# Substitutions in an antibody Fv designed against the GkaA carrier domain

The target was the carrier domain of the hybrid PKS-NRPS synthetase GkaA from Penicillium citrinum.

Target sequence: FSLTPTEDKLARVWDSILPLQSQGLHTLTSASDFFQVGGNSMLLIDLRNAVRREFDIDIPLLRLFEHSSISAMASLITPAS

Starting Fv, numbered sequentially along each chain: VH: QVQLLESGAELARPGASVKLSCKASGYTITYSDMQWVRQRPGQGLEWIGAIFPVIDIARYSQKFKGKATLTADTSSSTASMQLSSLASEDSAVYYCARINYRDDYWGQGTSVTVSS VL: DIQMTQSPSSLSASLGGKVTITCKANQDLFYNVAWYQHKPGKGPRLLIYYASNLESGISSRFSGSGSGRDYSFSISNLEPEDAATYYCLQNSNTLKTFGGGTKLEIK

The two are predicted to dock like this:
């Protein structure tokens, strides 16, 4: 499955946040989970800031924690109609 | 330098509750996710749960739901675990740990002894 | 909760030898497996993270491999200080699970 435009941009944002040694170990897919690819709750702070900067939307930390896959998190940014 | 300092040994009767604490120090740790692990005598390591202070949520293994309650006080950099309805099976060494992607930090362990 | 089946539960090996320990999960872990050494009176020590990466300060005699649900850990050129109990840990999300452990004796 190919990533949607939002998912693709979000995957690049994740790559900018993830620890250096986890980068390049994974090809992110729509099913990838932030906590399965090197993320943690401290990095959610950085992720929230990056999402605000890149998508001009402020998503609360709890929502990011609960919607931690690429596809679920992308739907918080651009909900499917 | 990161250090996890656990509270002292506990002796309790069956049915009682105890509260264990774990104080984090080191200027590179402010809002750490904190894990709790136990080892009963002659048994393997068991993951109990984790507290995520940034979002104020705890997660538990199914076995420890209702047994353990995890809290954190970010102003004092202290995580706590309350164990309720203690039974002899809860006699163990309890560790707090920061288990991240890598570069783990572990407390020294707290012994809990439950005896009648 | 993800289940981890670690085998063998114990083994005995000679100095200079090699041992291999395995862990099998009940779902794909996507390399989110760590390997720990635990000795009496000490806290667990991380040896291998993300299935195959050696933690800083750990001897290259320790190694890990695997994918999907099946992961392996090996110690080569066994030394007396390798006598310990070894654990796999799945750390693939906010819930974690240890394997049952493998007690290694050096004869």

All structures and binding outcomes here were computed rather than measured.

## Round 1

Heavy-chain p.Tyr31Asp and p.Ile55Leu were combined with light-chain p.Ser92Leu. Tyr31 had rested on target Met42 and Ile55 on target Leu61 and Phe65, while Ser92 grazed target Gln36.

Edited this way, the Fv was predicted to bind far less strongly than the starting design, which remained the reference. No reliable complex emerged. Putting a charge beside methionine may have hurt, but that change was not isolated.

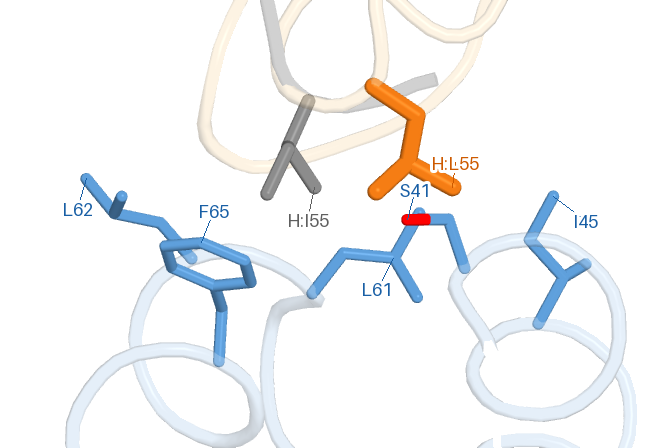
Heavy-chain p.Ile55Leu, with the old side chain gray, the new one orange, and target residues including Leu61 and Phe65 blue. These views use one predicted model apiece and draw its polar contacts as dashes; the text goes by what most predictions agree on, which may be fewer bonds.

## Round 2

Heavy-chain p.Asp33Phe came with light-chain p.Asn93Ile. Asp33 had hydrogen-bonded to the backbone and side chain of target Ser41, and Asn93 had brushed target Gln36.

The pair was predicted to be strongly affinity-reducing. The variant could not be placed with confidence. Phenylalanine's side chain cannot replace those hydrogen bonds, making their loss a plausible cause.

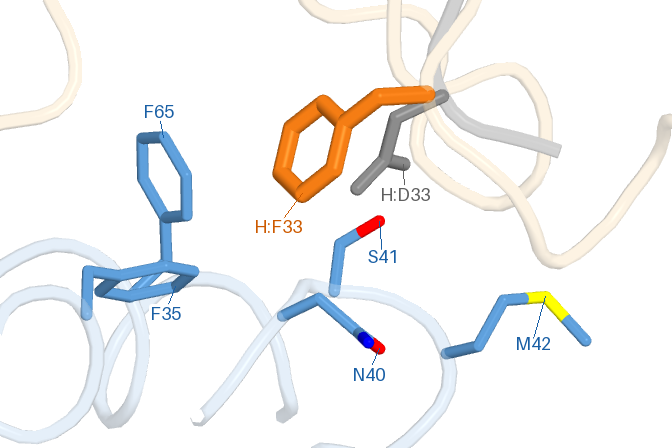
Heavy-chain p.Asp33Phe, overlaid on the earlier pose, near target Asn40 and Ser41.

## Round 3

Heavy-chain p.Asp33Thr and p.Tyr101Asp accompanied light-chain p.Ser92Asp. Asp33 had bonded to target Ser41, Tyr101 had covered target Gln21, Ser22 and Gly38, and Ser92 had just reached target Gln36.

In the model, this variant seemed to bind far less strongly than the reference. Its position was uncertain. Giving up both a carboxylate anchor and an aromatic surface may have been too costly.

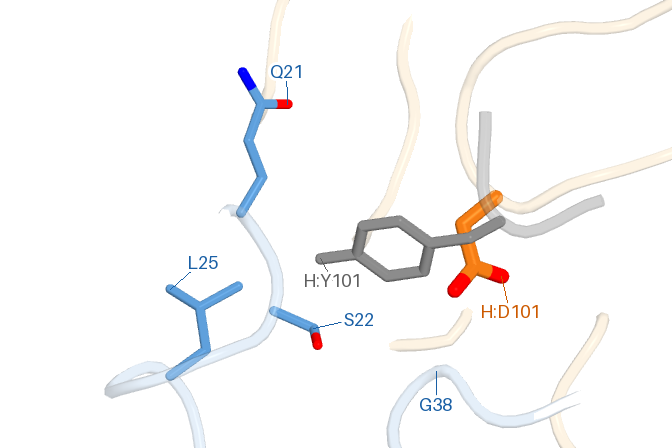
Heavy-chain p.Tyr101Asp, overlaid on the earlier pose, near target Gln21, Ser22 and Gly38.

## Round 4

Heavy-chain p.Ile57Phe was paired with light-chain p.Asn93Asp. Ile57 had sat against target Leu62 and Phe65, while Asn93 skimmed target Gln36.

Together they made predicted binding much weaker. No dependable structure resulted. The larger ring might have crowded the hydrophobic patch, or the new charge might have lacked a partner.

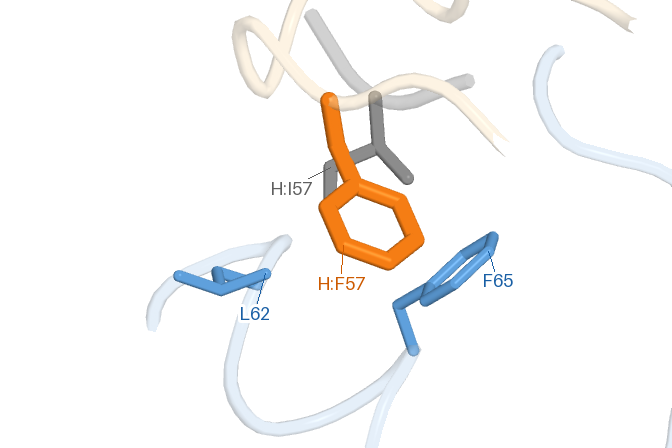
Heavy-chain p.Ile57Phe beside target Leu62 and Phe65.

## Round 5

The heavy chain received p.Phe52Ile and p.Asn100His. Phe52 had leaned on target Ser41 and Phe65, whereas Asn100 had no consistent partner.

With these substitutions, the Fv was expected to bind much less strongly. Its contacts could not be assigned, though losing the ring next to target Phe65 was one possible explanation.

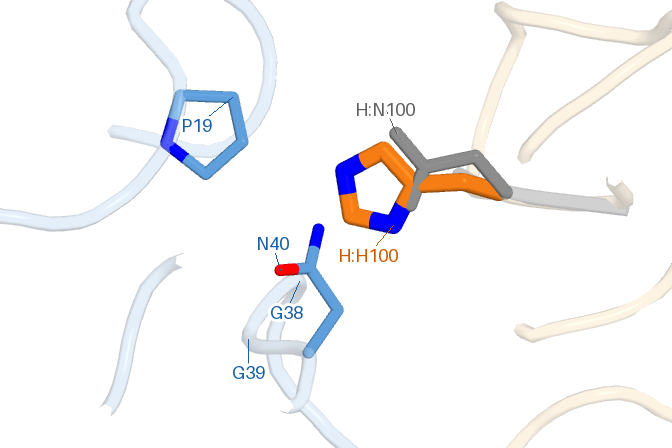
Heavy-chain p.Asn100His, overlaid on the earlier pose, near target Gly38, Gly39 and Asn40.

## Round 6

The light chain received p.Phe30Leu in CDR-L1, plus p.Ser92Pro and p.Asn93Gly in CDR-L3. Phe30 had made no lasting contact, and the other two had only grazed target Gln36.

The set was predicted to be affinity-enhancing and became the reference. Pro92 packed against target Gln36, Gly93 formed a backbone-to-backbone hydrogen bond with target Phe35, and Leu30 remained unengaged. Rigid proline beside flexible glycine probably helped the loop fit.

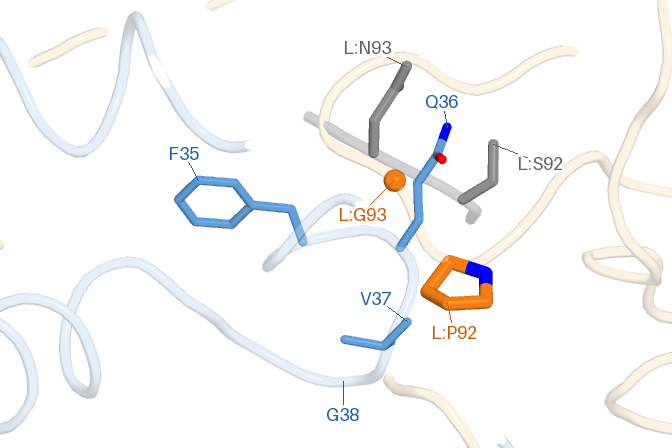
Light-chain p.Ser92Pro and p.Asn93Gly beside target Phe35 and Gln36.

## Round 7

Heavy-chain p.Arg59Pro and p.Arg102Ser replaced two arginines. Arg59 had lain against target Phe65, and Arg102 had lightly touched target Gln21.

The variant appeared, by prediction, to bind far less strongly than the reference. Pro59 still met target Phe65, while Ser102 had no stable contact. These contacts did not explain so large a drop, though proline may have strained CDR-H2.

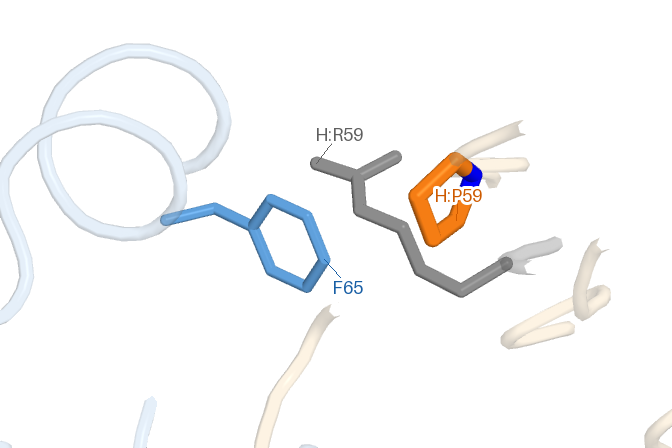
Heavy-chain p.Arg59Pro beside target Phe65.

## Round 8

Heavy-chain p.Asp33Tyr and p.Pro53Tyr came next. Asp33 had hydrogen-bonded to target Ser41, and Pro53 had no regular contact.

The two tyrosines made computed binding much weaker. No trustworthy pose was found. Bulk in place of the aspartate, or a reshaped CDR-H2, could have been responsible.

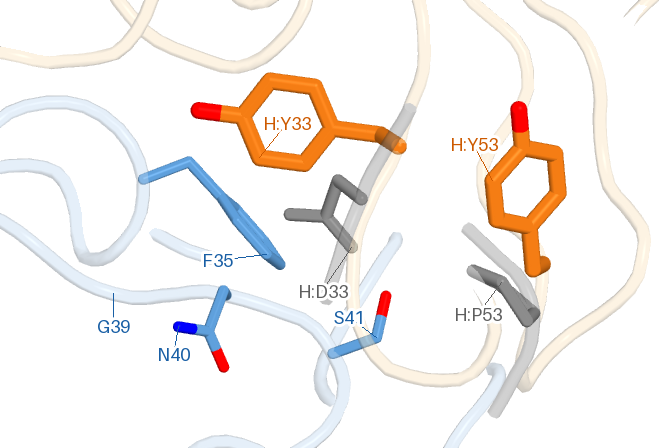
Heavy-chain p.Asp33Tyr and p.Pro53Tyr near target Phe35, Asn40 and Ser41.

## Round 9

Heavy-chain p.Ile57Val joined the light-chain reversion p.Pro92Ser. Ile57 had contacted target Leu62 and Phe65, and Pro92 had contacted target Gln36.

So edited, the Fv was predicted to bind less strongly. The pose moved: Val57 kept only target Phe65, Ser92 scarcely reached target Gln36, and light-chain Tyr50 lost target His26. Reduced packing on both chains probably contributed.

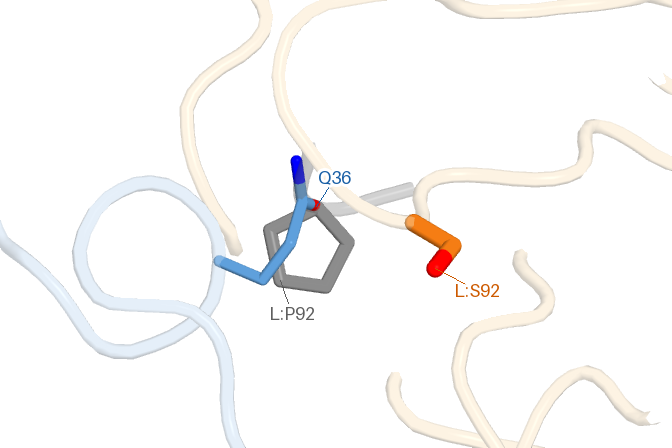
Light-chain p.Pro92Ser beside target Gln36, with the earlier binder overlaid on the new pose.

## Round 10

The light chain received p.Asn32Asp, p.Tyr50Phe and p.Thr94Ser. Asn32 had brushed target His26 and Gln36. Tyr50 had covered target Leu25 and His26, hydrogen-bonding to the former's backbone, and Thr94 had met target Phe35 and Phe65.

The predicted effect was strongly affinity-reducing. The binding geometry was unresolved. Although conservative, the substitutions added a charge and removed a hydroxyl and a methyl group, losses that may have accumulated.

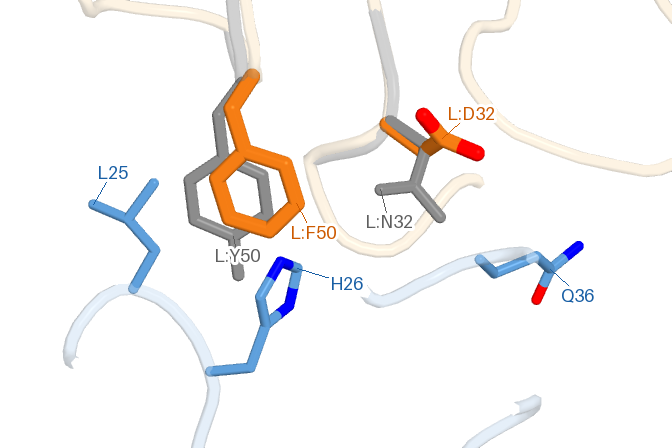
Light-chain p.Tyr50Phe and p.Asn32Asp, overlaid on the earlier pose, near target Leu25, His26 and Gln36.

## Round 11

Heavy-chain p.Phe52Asn and p.Ile55Phe both altered CDR-H2. Each old residue had touched target Phe65, with Ile55 also reaching target Leu61.

As modelled, this variant seemed to bind much less strongly than the reference. It had no convincing placement, perhaps because a polar amide and a bulkier neighbour matched the hydrophobic patch poorly.

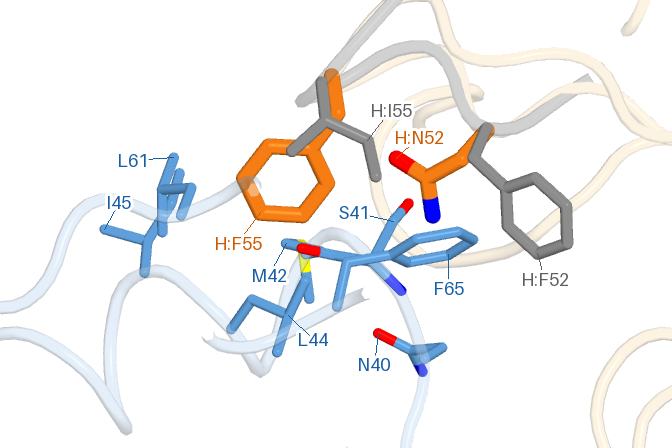
Heavy-chain p.Ile55Phe and p.Phe52Asn, overlaid on the earlier pose, near target Ser41, Leu61 and Phe65.

## Round 12

Heavy-chain p.Ile55Phe was combined with light-chain p.Pro92Leu and p.Gly93Asn. Ile55 had rested on target Leu61 and Phe65 and Pro92 on target Gln36, while Gly93 bonded to the backbone of target Phe35.

These substitutions made predicted binding far weaker. No reliable contacts could be read. Disturbing CDR-L3 was a plausible cause, as was crowding by Phe55.

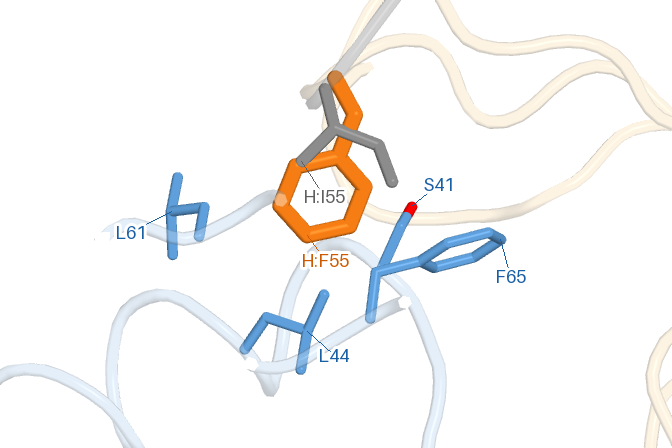
Heavy-chain p.Ile55Phe, overlaid on the earlier pose, near target Leu61 and Phe65.

## Round 13

Heavy-chain p.Arg102Lys accompanied light-chain p.Tyr50Val. Arg102 had grazed target Gln21, while Tyr50 had packed against target Leu25 and His26 and bonded to the former's backbone.

With this pair, the Fv was predicted to bind more strongly, and it became the reference. Val50 nestled against target Leu20 and Leu25, and Lys102 had no persistent contact. Heavy-chain Tyr31 gained a backbone-to-backbone hydrogen bond with target Met42. That bond and the aliphatic packing may have outweighed the lost tyrosine contacts.

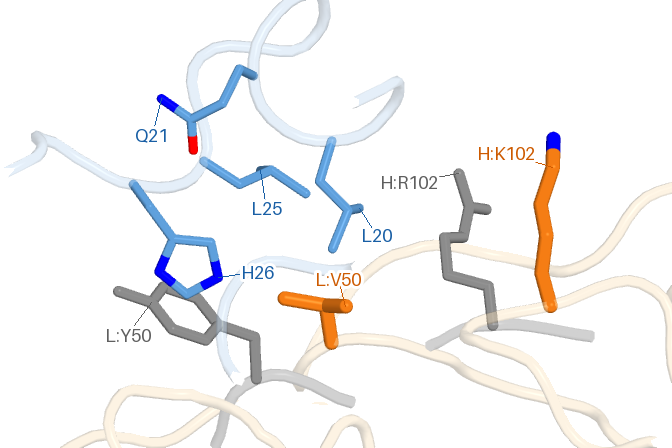
Light-chain p.Tyr50Val and heavy-chain p.Arg102Lys near target Leu20, Gln21, Leu25 and His26.

## Round 14

Heavy-chain p.Tyr31Leu and p.Tyr101Asn came with light-chain p.Gly93Phe. Tyr31 had bonded to target Met42 and covered it and Ile45. Tyr101 had touched target Pro19 and Leu20, and Gly93 had bonded to target Phe35.

The combination was computed to be strongly affinity-reducing. In a shifted pose, Leu31 disengaged and Asn101 only skimmed target Gly38, although Phe93 kept the backbone bond and added packing against target Phe35. Contacts to target Leu20, Asn40 and Ser41 were lost elsewhere. Removing both tyrosines probably outweighed the local gain.

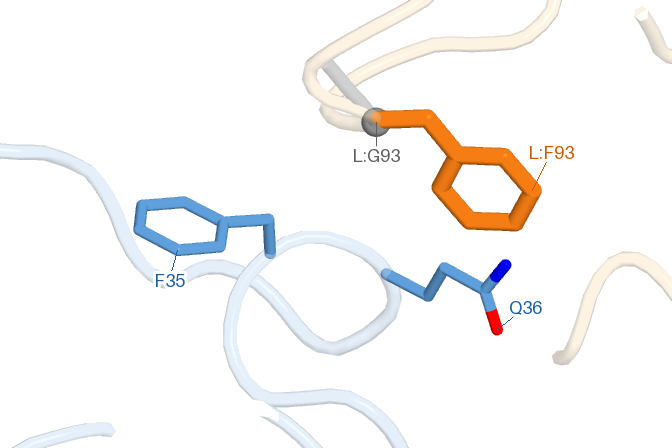
Light-chain p.Gly93Phe beside target Phe35 and Gln36.

## Round 15

Light-chain p.Asn32Gly was paired with the reversion p.Val50Tyr. Asn32 had hydrogen-bonded to the backbone of target Gln36, and Val50 had touched target Leu20 and Leu25.

The variant seemed, in the prediction, to bind more strongly than the reference, and replaced it. The pose changed: Gly32 made no lasting contact, while Tyr50 met target Leu25 and took over the bond to target Gln36. Heavy-chain Asp33 gained packing and a backbone bond at target Ser41, and heavy-chain Phe52 reached target Phe35. Heavy-chain Tyr31 lost its bond to target Met42 and contact with target Ile45, and heavy-chain Asn100 lost its bond to target Asn40. Glycine may have cleared room for tyrosine, which would explain why opposite swaps at light-chain position 50 both appeared in improved designs.

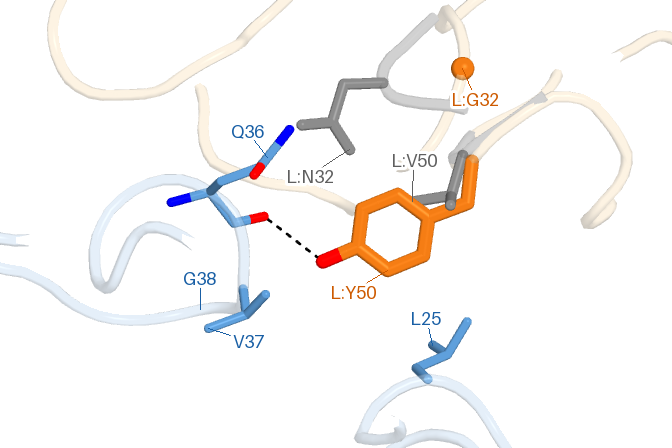
Light-chain p.Val50Tyr and p.Asn32Gly near target Leu25 and Gln36, with the earlier binder overlaid on the new pose.

## Round 16

Heavy-chain p.Asp33His and p.Asn100Gln joined light-chain p.Leu30Gln. Asp33 had bonded to target Ser41 and Asn100 to the backbone of target Gly38, while Leu30 now rested on target Ala31 and Ser32.

The substitutions made modelled binding much weaker. His33 merely brushed target Gly39 and Asn40, Gln100 disengaged, and Gln30 hydrogen-bonded to target Thr29. Packing against target Leu25, Val37 and Ser41 was lost elsewhere. The larger heavy-chain residues probably could not reproduce the short-range polar fit.

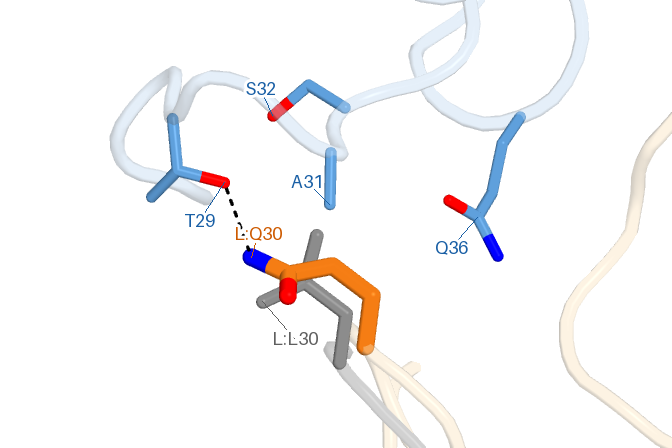
Light-chain p.Leu30Gln near target Thr29, Ala31 and Ser32.

## Round 17

Heavy-chain p.Val54Ser came with p.Tyr49Met in the light-chain framework. Val54 had contacted target Ser41, Met42 and Ile45, and Tyr49 had contacted target Leu25.

Edited like this, the Fv was expected to bind less strongly. Ser54 bonded to the backbone of target Ser41 and retained packing there and at Ile45, but lost Met42. Met49 touched target Gln23 instead of Leu25, and packing against target Leu62 and Gly38 was lost elsewhere. The new hydrogen bond apparently did not repay the missing nonpolar contact.

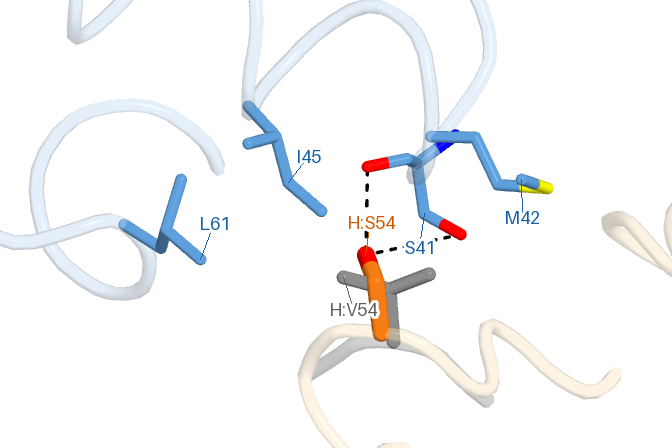
Heavy-chain p.Val54Ser near target Ser41, Met42 and Ile45.

## What the predictions favored

The best design came from round 15 and was predicted to bind far more strongly than the start. It carried heavy-chain p.Arg102Lys and light-chain p.Phe30Leu, p.Asn32Gly, p.Ser92Pro and p.Asn93Gly.

Final sequence: VH: QVQLLESGAELARPGASVKLSCKASGYTITYSDMQWVRQRPGQGLEWIGAIFPVIDIARYSQKFKGKATLTADTSSSTASMQLSSLASEDSAVYYCARINYKDDYWGQGTSVTVSS VL: DIQMTQSPSSLSASLGGKVTITCKANQDLLYGVAWYQHKPGKGPRLLIYYASNLESGISSRFSGSGSGRDYSFSISNLEPEDAATYYCLQNPGTLKTFGGGTKLEIK

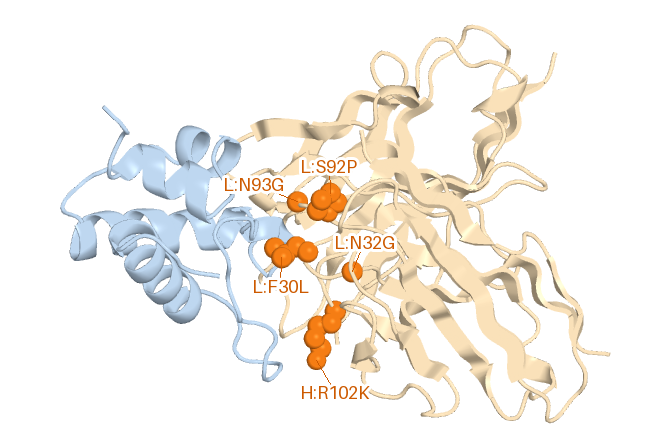
The final complex, with the target pale blue, the binder pale orange, and side chains differing from the start as orange spheres.

Because substitutions always came in groups, individual preferences remained inferences. In the confidently modelled final interface, heavy-chain Phe52, Val54, Ile55 and Ile57 covered the target's helical patch of Met42, Ile45, Leu61, Leu62 and Phe65, suggesting a preference for one aromatic among branched aliphatics. The predictions also favored short polar side chains, heavy-chain Asp33 and Asn100, at target Ser41 and Gly38, and aromatic heavy-chain Tyr101 against target Leu25 and Val37.

On the light chain, they favored Pro92 and Gly93 beside Thr94, which met target Phe35 and Phe65, and a minimal Gly32 paired with Tyr50. Light-chain Tyr31, Tyr49 and Tyr50 together supplied packing and hydrogen bonds from target Leu25 to Val37.

The predictions disfavored combinations that replaced heavy-chain Asp33 or Tyr101, changed the shape or polarity of the CDR-H2 hydrophobes, or put aspartate near target Gln36.